# An antibody Fv against a bacterial DUF3173 protein

The target is a bacterial DUF3173 domain-containing protein: MITVTKKDLIALGYGTSFAADIIREAKKLMISKGHTYYQSRKLDRVPREAVEELLGIRFQDGQAECTSCTPM

The starting Fv, with its heavy chain (HC) and light chain (LC) each numbered sequentially: VH: QVQLQQSGPELVKPGASVKISCKASGYTFTSYNMNWVKQRPGQGLEWIGRIDPDDGYTNYSEKFKGKATLTADKSSSTAYMHLSSLTSVDSAVYFCARDDQPYGLTSTFGYWGQGTSVTVSS VL: DILLTQSPAILSVSPGERVSLSCRASQSVNNIFHWYQQRTNGSPRPLIKYATTLESGIPSRFSGSGSGTDFTLNINSVESEDIADYFCQQRYGGPSTFGAGTKLELK

In silico complex, binder last:
């Protein structure tokens, strides 16, 4: 499973505050699916699939730190 | 049925403060973010900020930092916006608007209150 | 902040006409872009989500197109109930922003 951090989102061009919001909301999404591991405030990353679902985009294969993502 | 019922019109003097309420019903209040939006007469819409009612986390548009303060009361399912140090540019209709989805950072604002008119007059 | 520029500011049409409303973003917002309708004395309501997806209950005469920076709302045969203000919104980056609106009116 490939994960996404705040730094990855900033590298993709998201603002710092919005990148933080994306990570926060992706954790909430994972908790809603029964993955209580994501309740940890120290956890700094979320599954790529959670971010993709949240934003309605697909990261390109081989771009775990994606510098350019195309919406679906 | 999802409803957002806002408090009534406010007529206030410059320098005063107001607190607008937005009472939610028909859904689980703590599961959806609540947004606030400003509309001046004949003008477009401006996003003020957002609150997560579950833990009180807020995010504000830079323009409204220091002007607006968002709070939520879980026990009454009511979101509040406090506007301080009012001047004529603050005269507007203010809406609360709920995200369409529980994890709706990118979704539409699916449900809107009826709006609260604030008029600042000397 | 991402600026959304709507044009024209006012659009006067006859019933049955096809109209196109434009919204341009100052930088790419991908498809994280929505259209709202607001009738006189009403609250905004979602019309089109994610640039192209029609909201439930919205008539099929409405459609949306575009991605990135240039977006269009089409009404293929305007009806009197379509007289309203139309706003675009982005939620892609930074604070969410709206366009200033296009007022659609009948001749």

All structures and binding effects here are computed, and none has been measured.

## Step 1

The substitutions are HC D52→E + Y57→W + Y103→K. In the starting design, HC D52 forms salt bridges with target R24 and K28, HC Y57 hydrogen-bonds to target D21 and rests against R24, and HC Y103 lies along target K28, L29 and S32.

Predicted binding is reduced, and the variant has no reliable pose. One possible cause is that the new lysine brings a positive charge close to target K28.

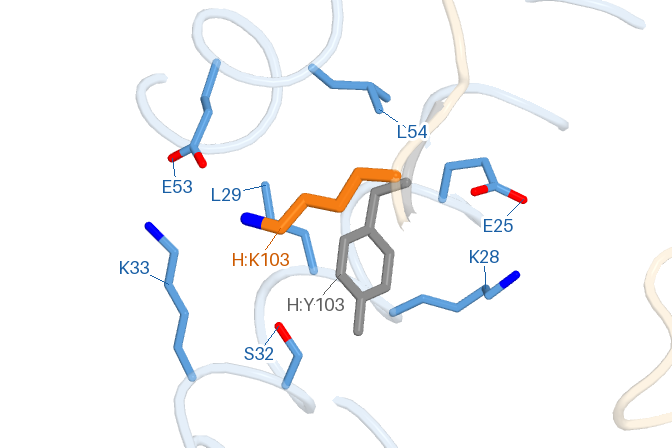
HC Y103→K near target E25, K28, L29 and S32, overlaid on the parent's pose, with the old side chain gray, the new one orange and target residues blue. Each close-up shows one of several predicted models, with close polar atoms joined by dashes; the description keeps to bonds found in a majority of the models.

## Step 2

Next comes HC D52→E with LC R91→W + Y92→W. HC D52 pairs with target R24 and K28 but also sits near the like-charged E25. In CDR-L3, LC R91 grazes target F18 and LC Y92 leans on target Y14.

The combination is expected to hurt binding. The model cannot place it with confidence, perhaps because adjacent tryptophans crowd the loop or the longer glutamate misplaces its charge.

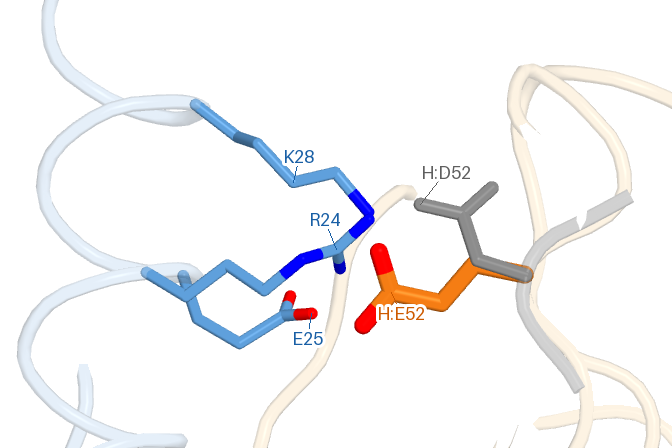
HC D52→E beside target R24, E25 and K28, overlaid on the parent's pose.

## Step 3

This step combines HC L105→Y with LC Y92→R + G93→S. HC L105 nestles among target F18, D21, I22 and E25. LC Y92 contacts target Y14, and LC G93 only brushes target F18.

Affinity is expected to fall, and no dependable pose emerges. Leucine seems well fitted to this partly nonpolar stretch of helix, where a longer, rigid tyrosine may lack room.

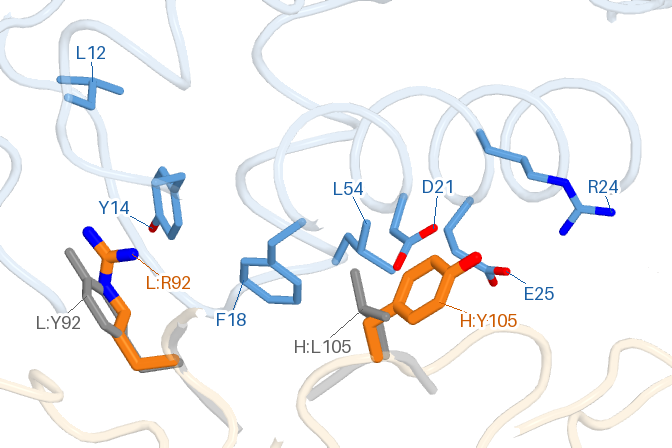
HC L105→Y and LC Y92→R near target Y14, F18, D21 and E25, overlaid on the parent's pose.

## Step 4

HC D52→I + Y57→L is tried with LC Y92→M. The old HC residues engage target D21, R24 and K28, while the LC tyrosine rests on target Y14.

Predicted binding is reduced, with the docking left uncertain. Isoleucine cannot form salt bridges and leucine has no hydroxyl, so this charged patch probably loses useful partners.

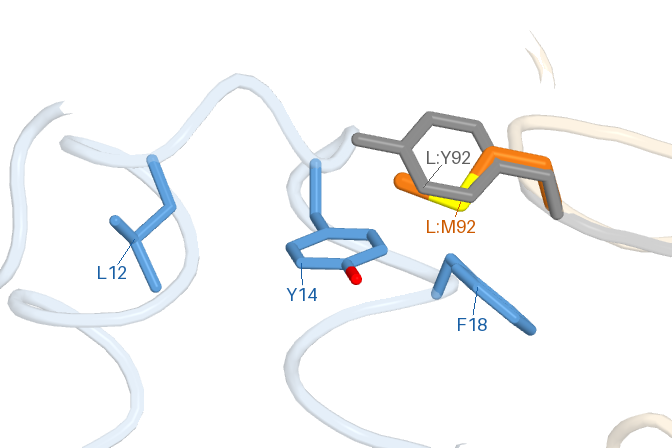
LC Y92→M near target L12, Y14 and F18, overlaid on the parent's pose.

## Step 5

Here HC L105→Q joins LC N30→W + Y92→W. HC L105 fills the space by target F18 and I22, LC N30 makes faint contact with target C69, and LC Y92 meets target Y14.

These substitutions are expected to reduce affinity, and the modelled complex is unreliable. Both replacements of HC L105 so far add a polar group and change its shape, which may suit the site poorly, although neither is tested alone.

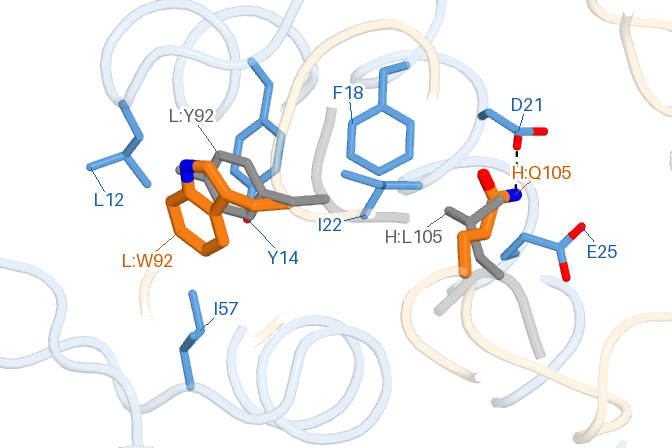
HC L105→Q and LC Y92→W near target Y14, F18, I22 and E25.

## Step 6

The substitutions are LC N30→G + I32→Y + G94→I. The old residues make only glancing contacts, with target C69, L55 and F18 respectively.

Predicted binding is greatly improved, and this variant becomes the parent. LC Y32 hydrogen-bonds to target Y14 and lies against Y14 and I57. LC I94 covers target F18, while LC G30 just reaches target T67. Larger side chains plausibly fill space that was poorly used, though the credit cannot be divided among the substitutions.

Other contacts adjust too. LC Y50 gains a hydrogen bond to the target L55 backbone and contact with P71, and HC D55 gains a salt bridge to target K28. Meanwhile HC D52, Y57 and N59 lose their polar links to target R24, D21 and S17 respectively.

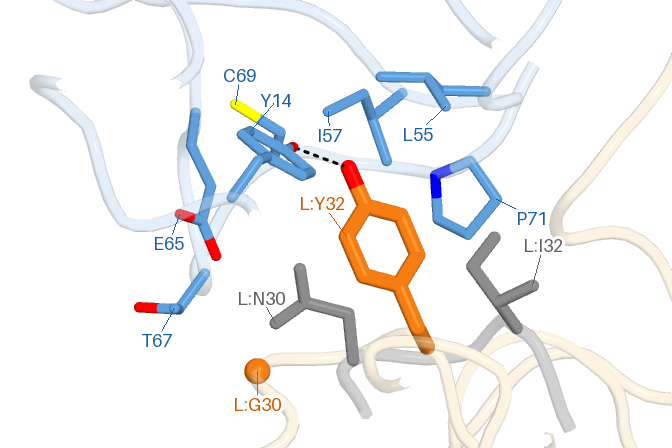
LC I32→Y and N30→G near target Y14, I57, T67 and C69.

## Step 7

HC Q101→L is combined with LC F33→L + Y92→A. HC Q101 hydrogen-bonds to the backbone of target E53. LC Y92 bonds to the backbone of target G13 and rests on Y14, while LC F33 has no consistent target contact.

A large loss of affinity is predicted, with no trustworthy pose. The lost hydrogen bonds could matter, but so could a change in how LC residue 33 supports CDR-L1.

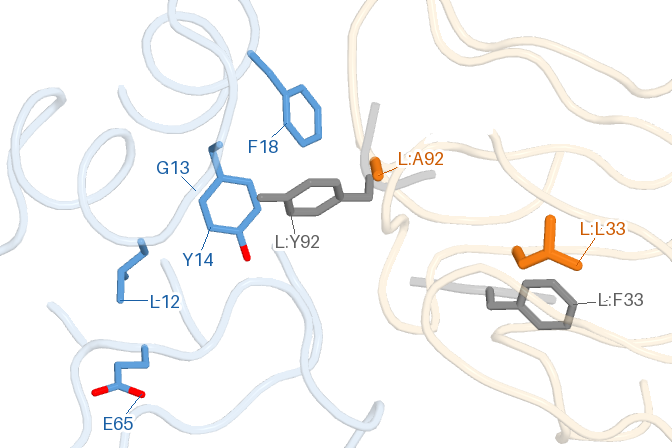
LC Y92→A and F33→L, with target G13, Y14 and F18.

## Step 8

This variant carries HC D55→W + Y57→E + Q101→K. HC D55 forms salt bridges with target R24 and K28, HC Y57 lies against R24, and HC Q101 bonds to the target E53 backbone.

The set is expected to hurt binding badly, and its placement is unresolved. Tryptophan removes a negative charge from between basic residues, and the new glutamate may be repelled by target D21.

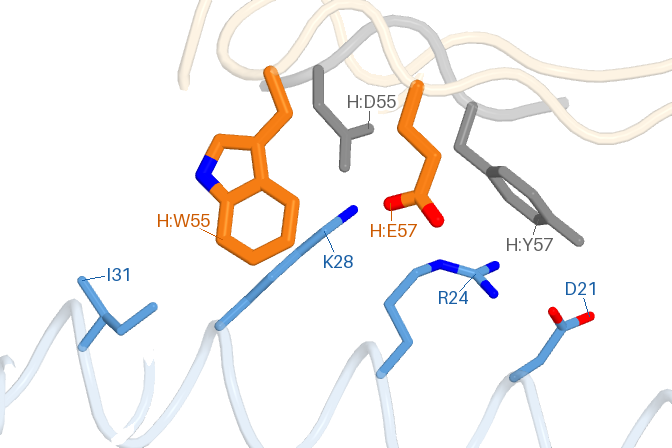
HC D55→W and Y57→E near target D21, R24 and K28.

## Step 9

The substitutions are LC Y32→I + F33→L + Y92→A, the first restoring a starting residue. LC Y32 engages target Y14 and I57, LC Y92 engages target G13 and Y14, and LC F33 makes no lasting contact.

Predicted binding is reduced, and the pose moves. LC I32 merely skims target L55, LC A92 skims target Y14 and F18, and LC L33 stays out of steady contact. The CDR-H2 links lost in step 6 return, but HC N33, D55 and T106 lose theirs to target E25, K28 and the L55 backbone respectively. Removing both tyrosines likely leaves target Y14 without a firm partner.

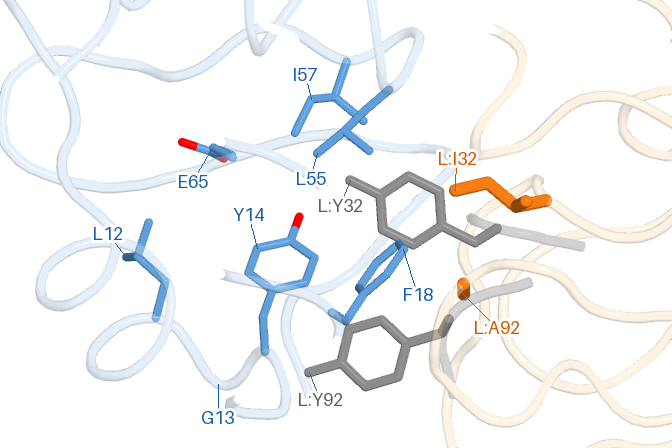
LC Y92→A and Y32→I near target G13, Y14, L55 and I57.

## Step 10

HC D55→Q accompanies LC G30→N + I94→V. HC D55 pairs with target R24 and K28, LC G30 grazes target T67, and LC I94 sits against target F18.

Affinity is expected to drop sharply, and no convincing pose is found. Glutamine, like tryptophan in step 8, removes the charge at HC position 55, a plausible shared cause. The shorter valine may also cover less of target F18.

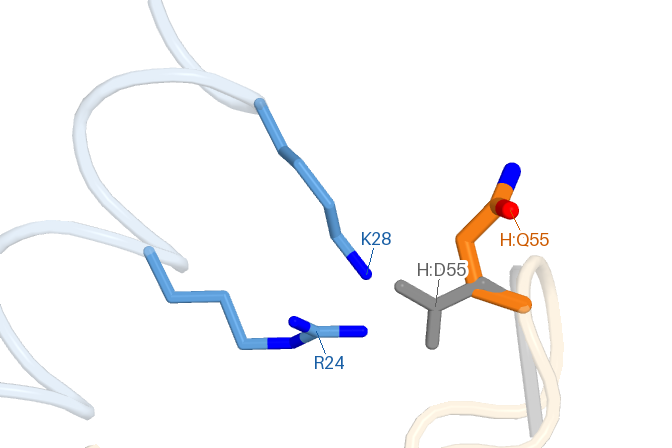
HC D55→Q beside target R24 and K28, overlaid on the parent's pose.

## Step 11

Next is HC D52→N + N59→Y with LC Y32→L. In this parent, HC D52 pairs with target K28 and HC N59 hydrogen-bonds to target D21. LC Y32 spans target Y14 and I57.

Predicted binding is much reduced, and the model settles on no clear arrangement. Leucine, like isoleucine before it, lacks the ring and hydroxyl that seem to suit target Y14. The HC substitutions may add to the loss by disturbing polar contacts.

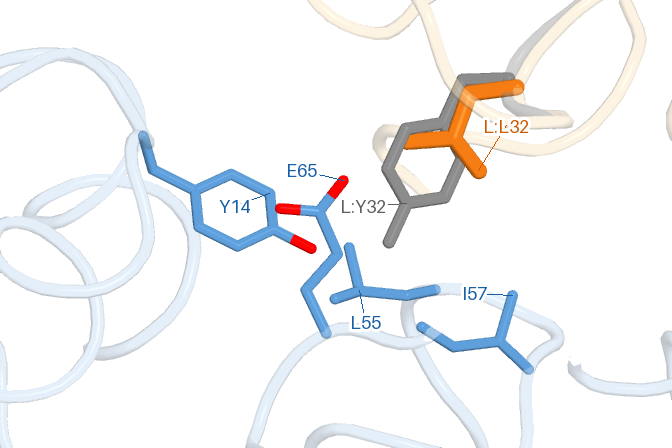
LC Y32→L near target Y14, L55 and I57, overlaid on the parent's pose.

## Step 12

HC N33→G is paired with LC Y50→N + I94→F. HC N33 hydrogen-bonds to target E25, LC Y50 reaches the target L55 backbone and P71, and LC I94 contacts target F18.

The changes are expected to reduce affinity substantially, and the pose is doubtful. Glycine has no side chain to offer target E25, asparagine lacks tyrosine's reach, and phenylalanine may be too bulky beside target F18.

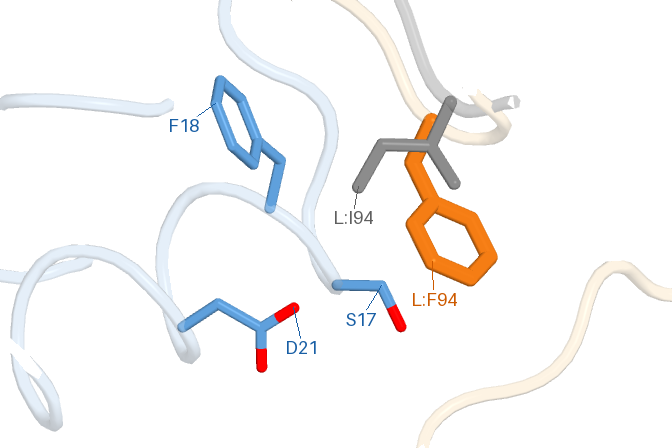
LC I94→F near target S17, F18 and D21.

## Step 13

The substitutions are HC T106→S with LC Y50→L + R91→K. HC T106 and LC Y50 both hydrogen-bond to the target L55 backbone. The threonine also contacts target F18 and L55, the tyrosine meets target P71, and LC R91 brushes target F18.

Predicted binding falls steeply, with no secure docking. Serine keeps the hydroxyl but loses a methyl group, and leucine has no hydroxyl, so the hold around target L55 probably loosens.

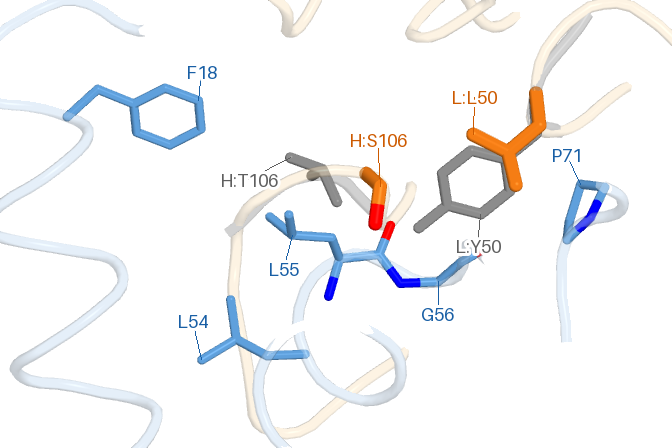
HC T106→S and LC Y50→L near target F18, L55 and P71, overlaid on the parent's pose.

## Step 14

This step joins HC R50→T to LC R91→F + I94→K. HC R50 forms a salt bridge with target D21. LC I94 rests on target F18, which LC R91 touches only lightly.

A severe reduction in binding is predicted, and the variant cannot be placed reliably. Threonine cannot balance the charge of target D21. Valine, phenylalanine and lysine at LC position 94 have now all appeared in weaker designs, consistent with a preference for isoleucine's size and nonpolar character.

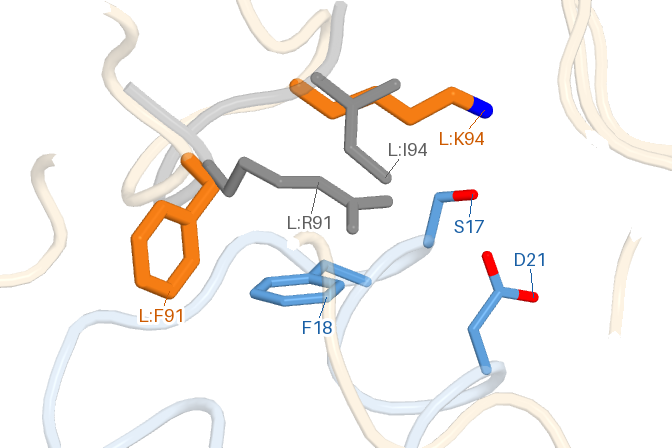
LC I94→K and R91→F near target S17, F18 and D21, overlaid on the parent's pose.

## Step 15

HC T106→V comes with LC G30→N + Y32→A. HC T106 contacts target F18 and bonds to the L55 backbone, LC G30 skirts target T67, and LC Y32 engages target Y14 and I57.

This is expected to hurt binding considerably, and the pose remains uncertain. Valine keeps threonine's shape without its hydroxyl, the converse of step 13, so both features may matter. However, losing the ring of LC Y32 could also explain the result.

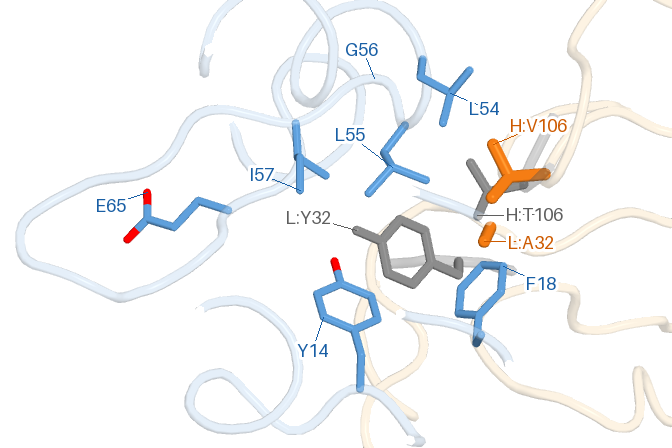
HC T106→V and LC Y32→A near target Y14, F18, L55 and I57.

## Step 16

The substitutions are HC Q101→L with LC Y92→A + P95→S. HC Q101 bonds to the target E53 backbone, LC Y92 engages target G13 and Y14, and LC P95 has no regular target contact.

The combination is expected to enhance affinity greatly and becomes the parent. HC L101 lightly contacts target E53 through G56, LC A92 grazes target F18, and LC S95 makes no stable contact. HC Y57 regains its hydrogen bond to target D21 and lies against it, HC Y103 adds contact with target E25, and HC D52 loses its salt bridge to target K28.

These contacts do not readily explain so large a gain. Step 7 shares the first two substitutions, so the contrast lies in keeping LC F33, replacing LC P95, or both. Removing the proline may let CDR-L3 settle differently.

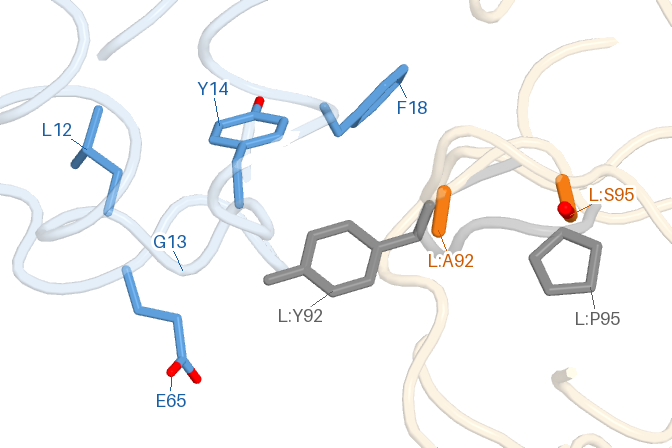
LC Y92→A and P95→S, with target G13, Y14 and F18.

## Step 17

HC N33→Y + Y57→W is tried with LC G93→I. HC N33 hydrogen-bonds to target E25, HC Y57 bonds to target D21 and lies against R24, and LC G93 is in marginal contact with target F18.

Predicted binding is strongly reduced, without a credible pose. Larger side chains may crowd these sites, and tryptophan cannot reproduce the position of tyrosine's hydroxyl.

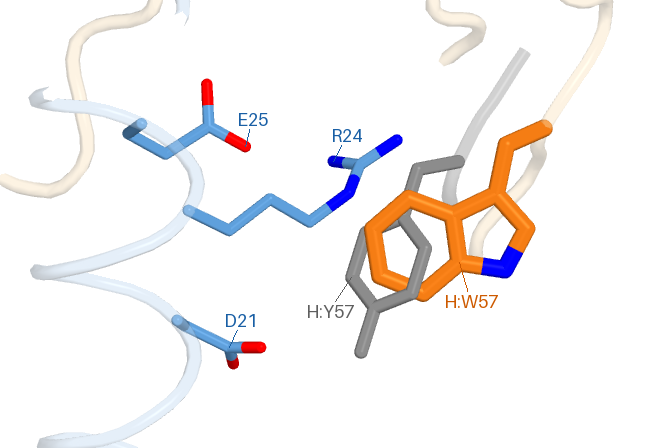
HC Y57→W near target D21, R24 and E25.

## Step 18

The substitutions are HC R50→Y + D52→E + Y103→F. HC R50 now forms salt bridges with target D21 and E25, HC D52 sits against E25, and HC Y103 lies along target E25, K28, L29 and S32.

Affinity is expected to decline markedly, and the complex is poorly defined. As in step 14, losing the arginine probably leaves acidic target residues uncompensated, and glutamate retains a negative charge near target E25.

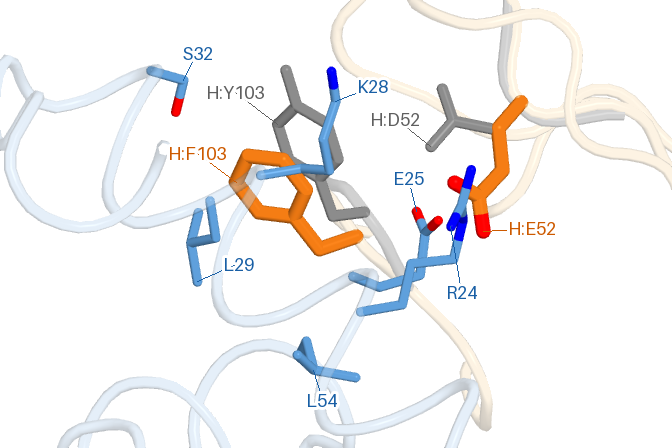
HC Y103→F and D52→E near target E25, K28, L29 and S32, overlaid on the parent's pose.

## The resulting design

The best design comes from step 16 and carries HC Q101→L with LC N30→G + I32→Y + Y92→A + G94→I + P95→S. Its interface is modelled with confidence, and its predicted binding is far better than that of the starting Fv.

Its sequence is: VH: QVQLQQSGPELVKPGASVKISCKASGYTFTSYNMNWVKQRPGQGLEWIGRIDPDDGYTNYSEKFKGKATLTADKSSSTAYMHLSSLTSVDSAVYFCARDDLPYGLTSTFGYWGQGTSVTVSS VL: DILLTQSPAILSVSPGERVSLSCRASQSVGNYFHWYQQRTNGSPRPLIKYATTLESGIPSRFSGSGSGTDFTLNINSVESEDIADYFCQQRAGISSTFGAGTKLELK

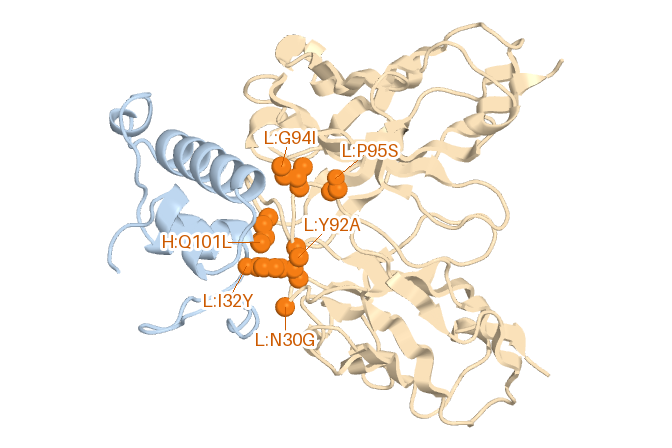
The whole final complex, with the target pale blue, the binder pale orange and side chains that differ from the start as orange spheres.

## What the target wants

Because substitutions always come in groups, the preferences at single positions are inferences. Along the target's charged helix, the predictions favor matched partners: positive HC R50 for target D21 and E25, and negative HC D54 for target K28 and HC D55 for R24 and K28. HC N33 supplies a hydrogen bond to target E25, and HC Y57 and N59 do so for target D21. The ring of HC Y103 covers the stretch from target E25 to S32.

Around target F18, I22, L54 and L55, they favor medium-sized, branched side chains: HC L105, HC T106 and LC I94. Tyrosines suit the neighboring loops, with LC Y32 at target Y14 and I57, and LC Y50 at the target L55 backbone and P71. A small residue at LC position 92 is favored in the company of HC L101 and LC Y32, F33 and S95.

The predictions argue against removing the charges of HC R50 and D55, replacing LC Y32 or Y50 with smaller side chains, putting polar residues in place of HC L105 or LC I94, and crowding CDR-H2 or CDR-L3 with tryptophan.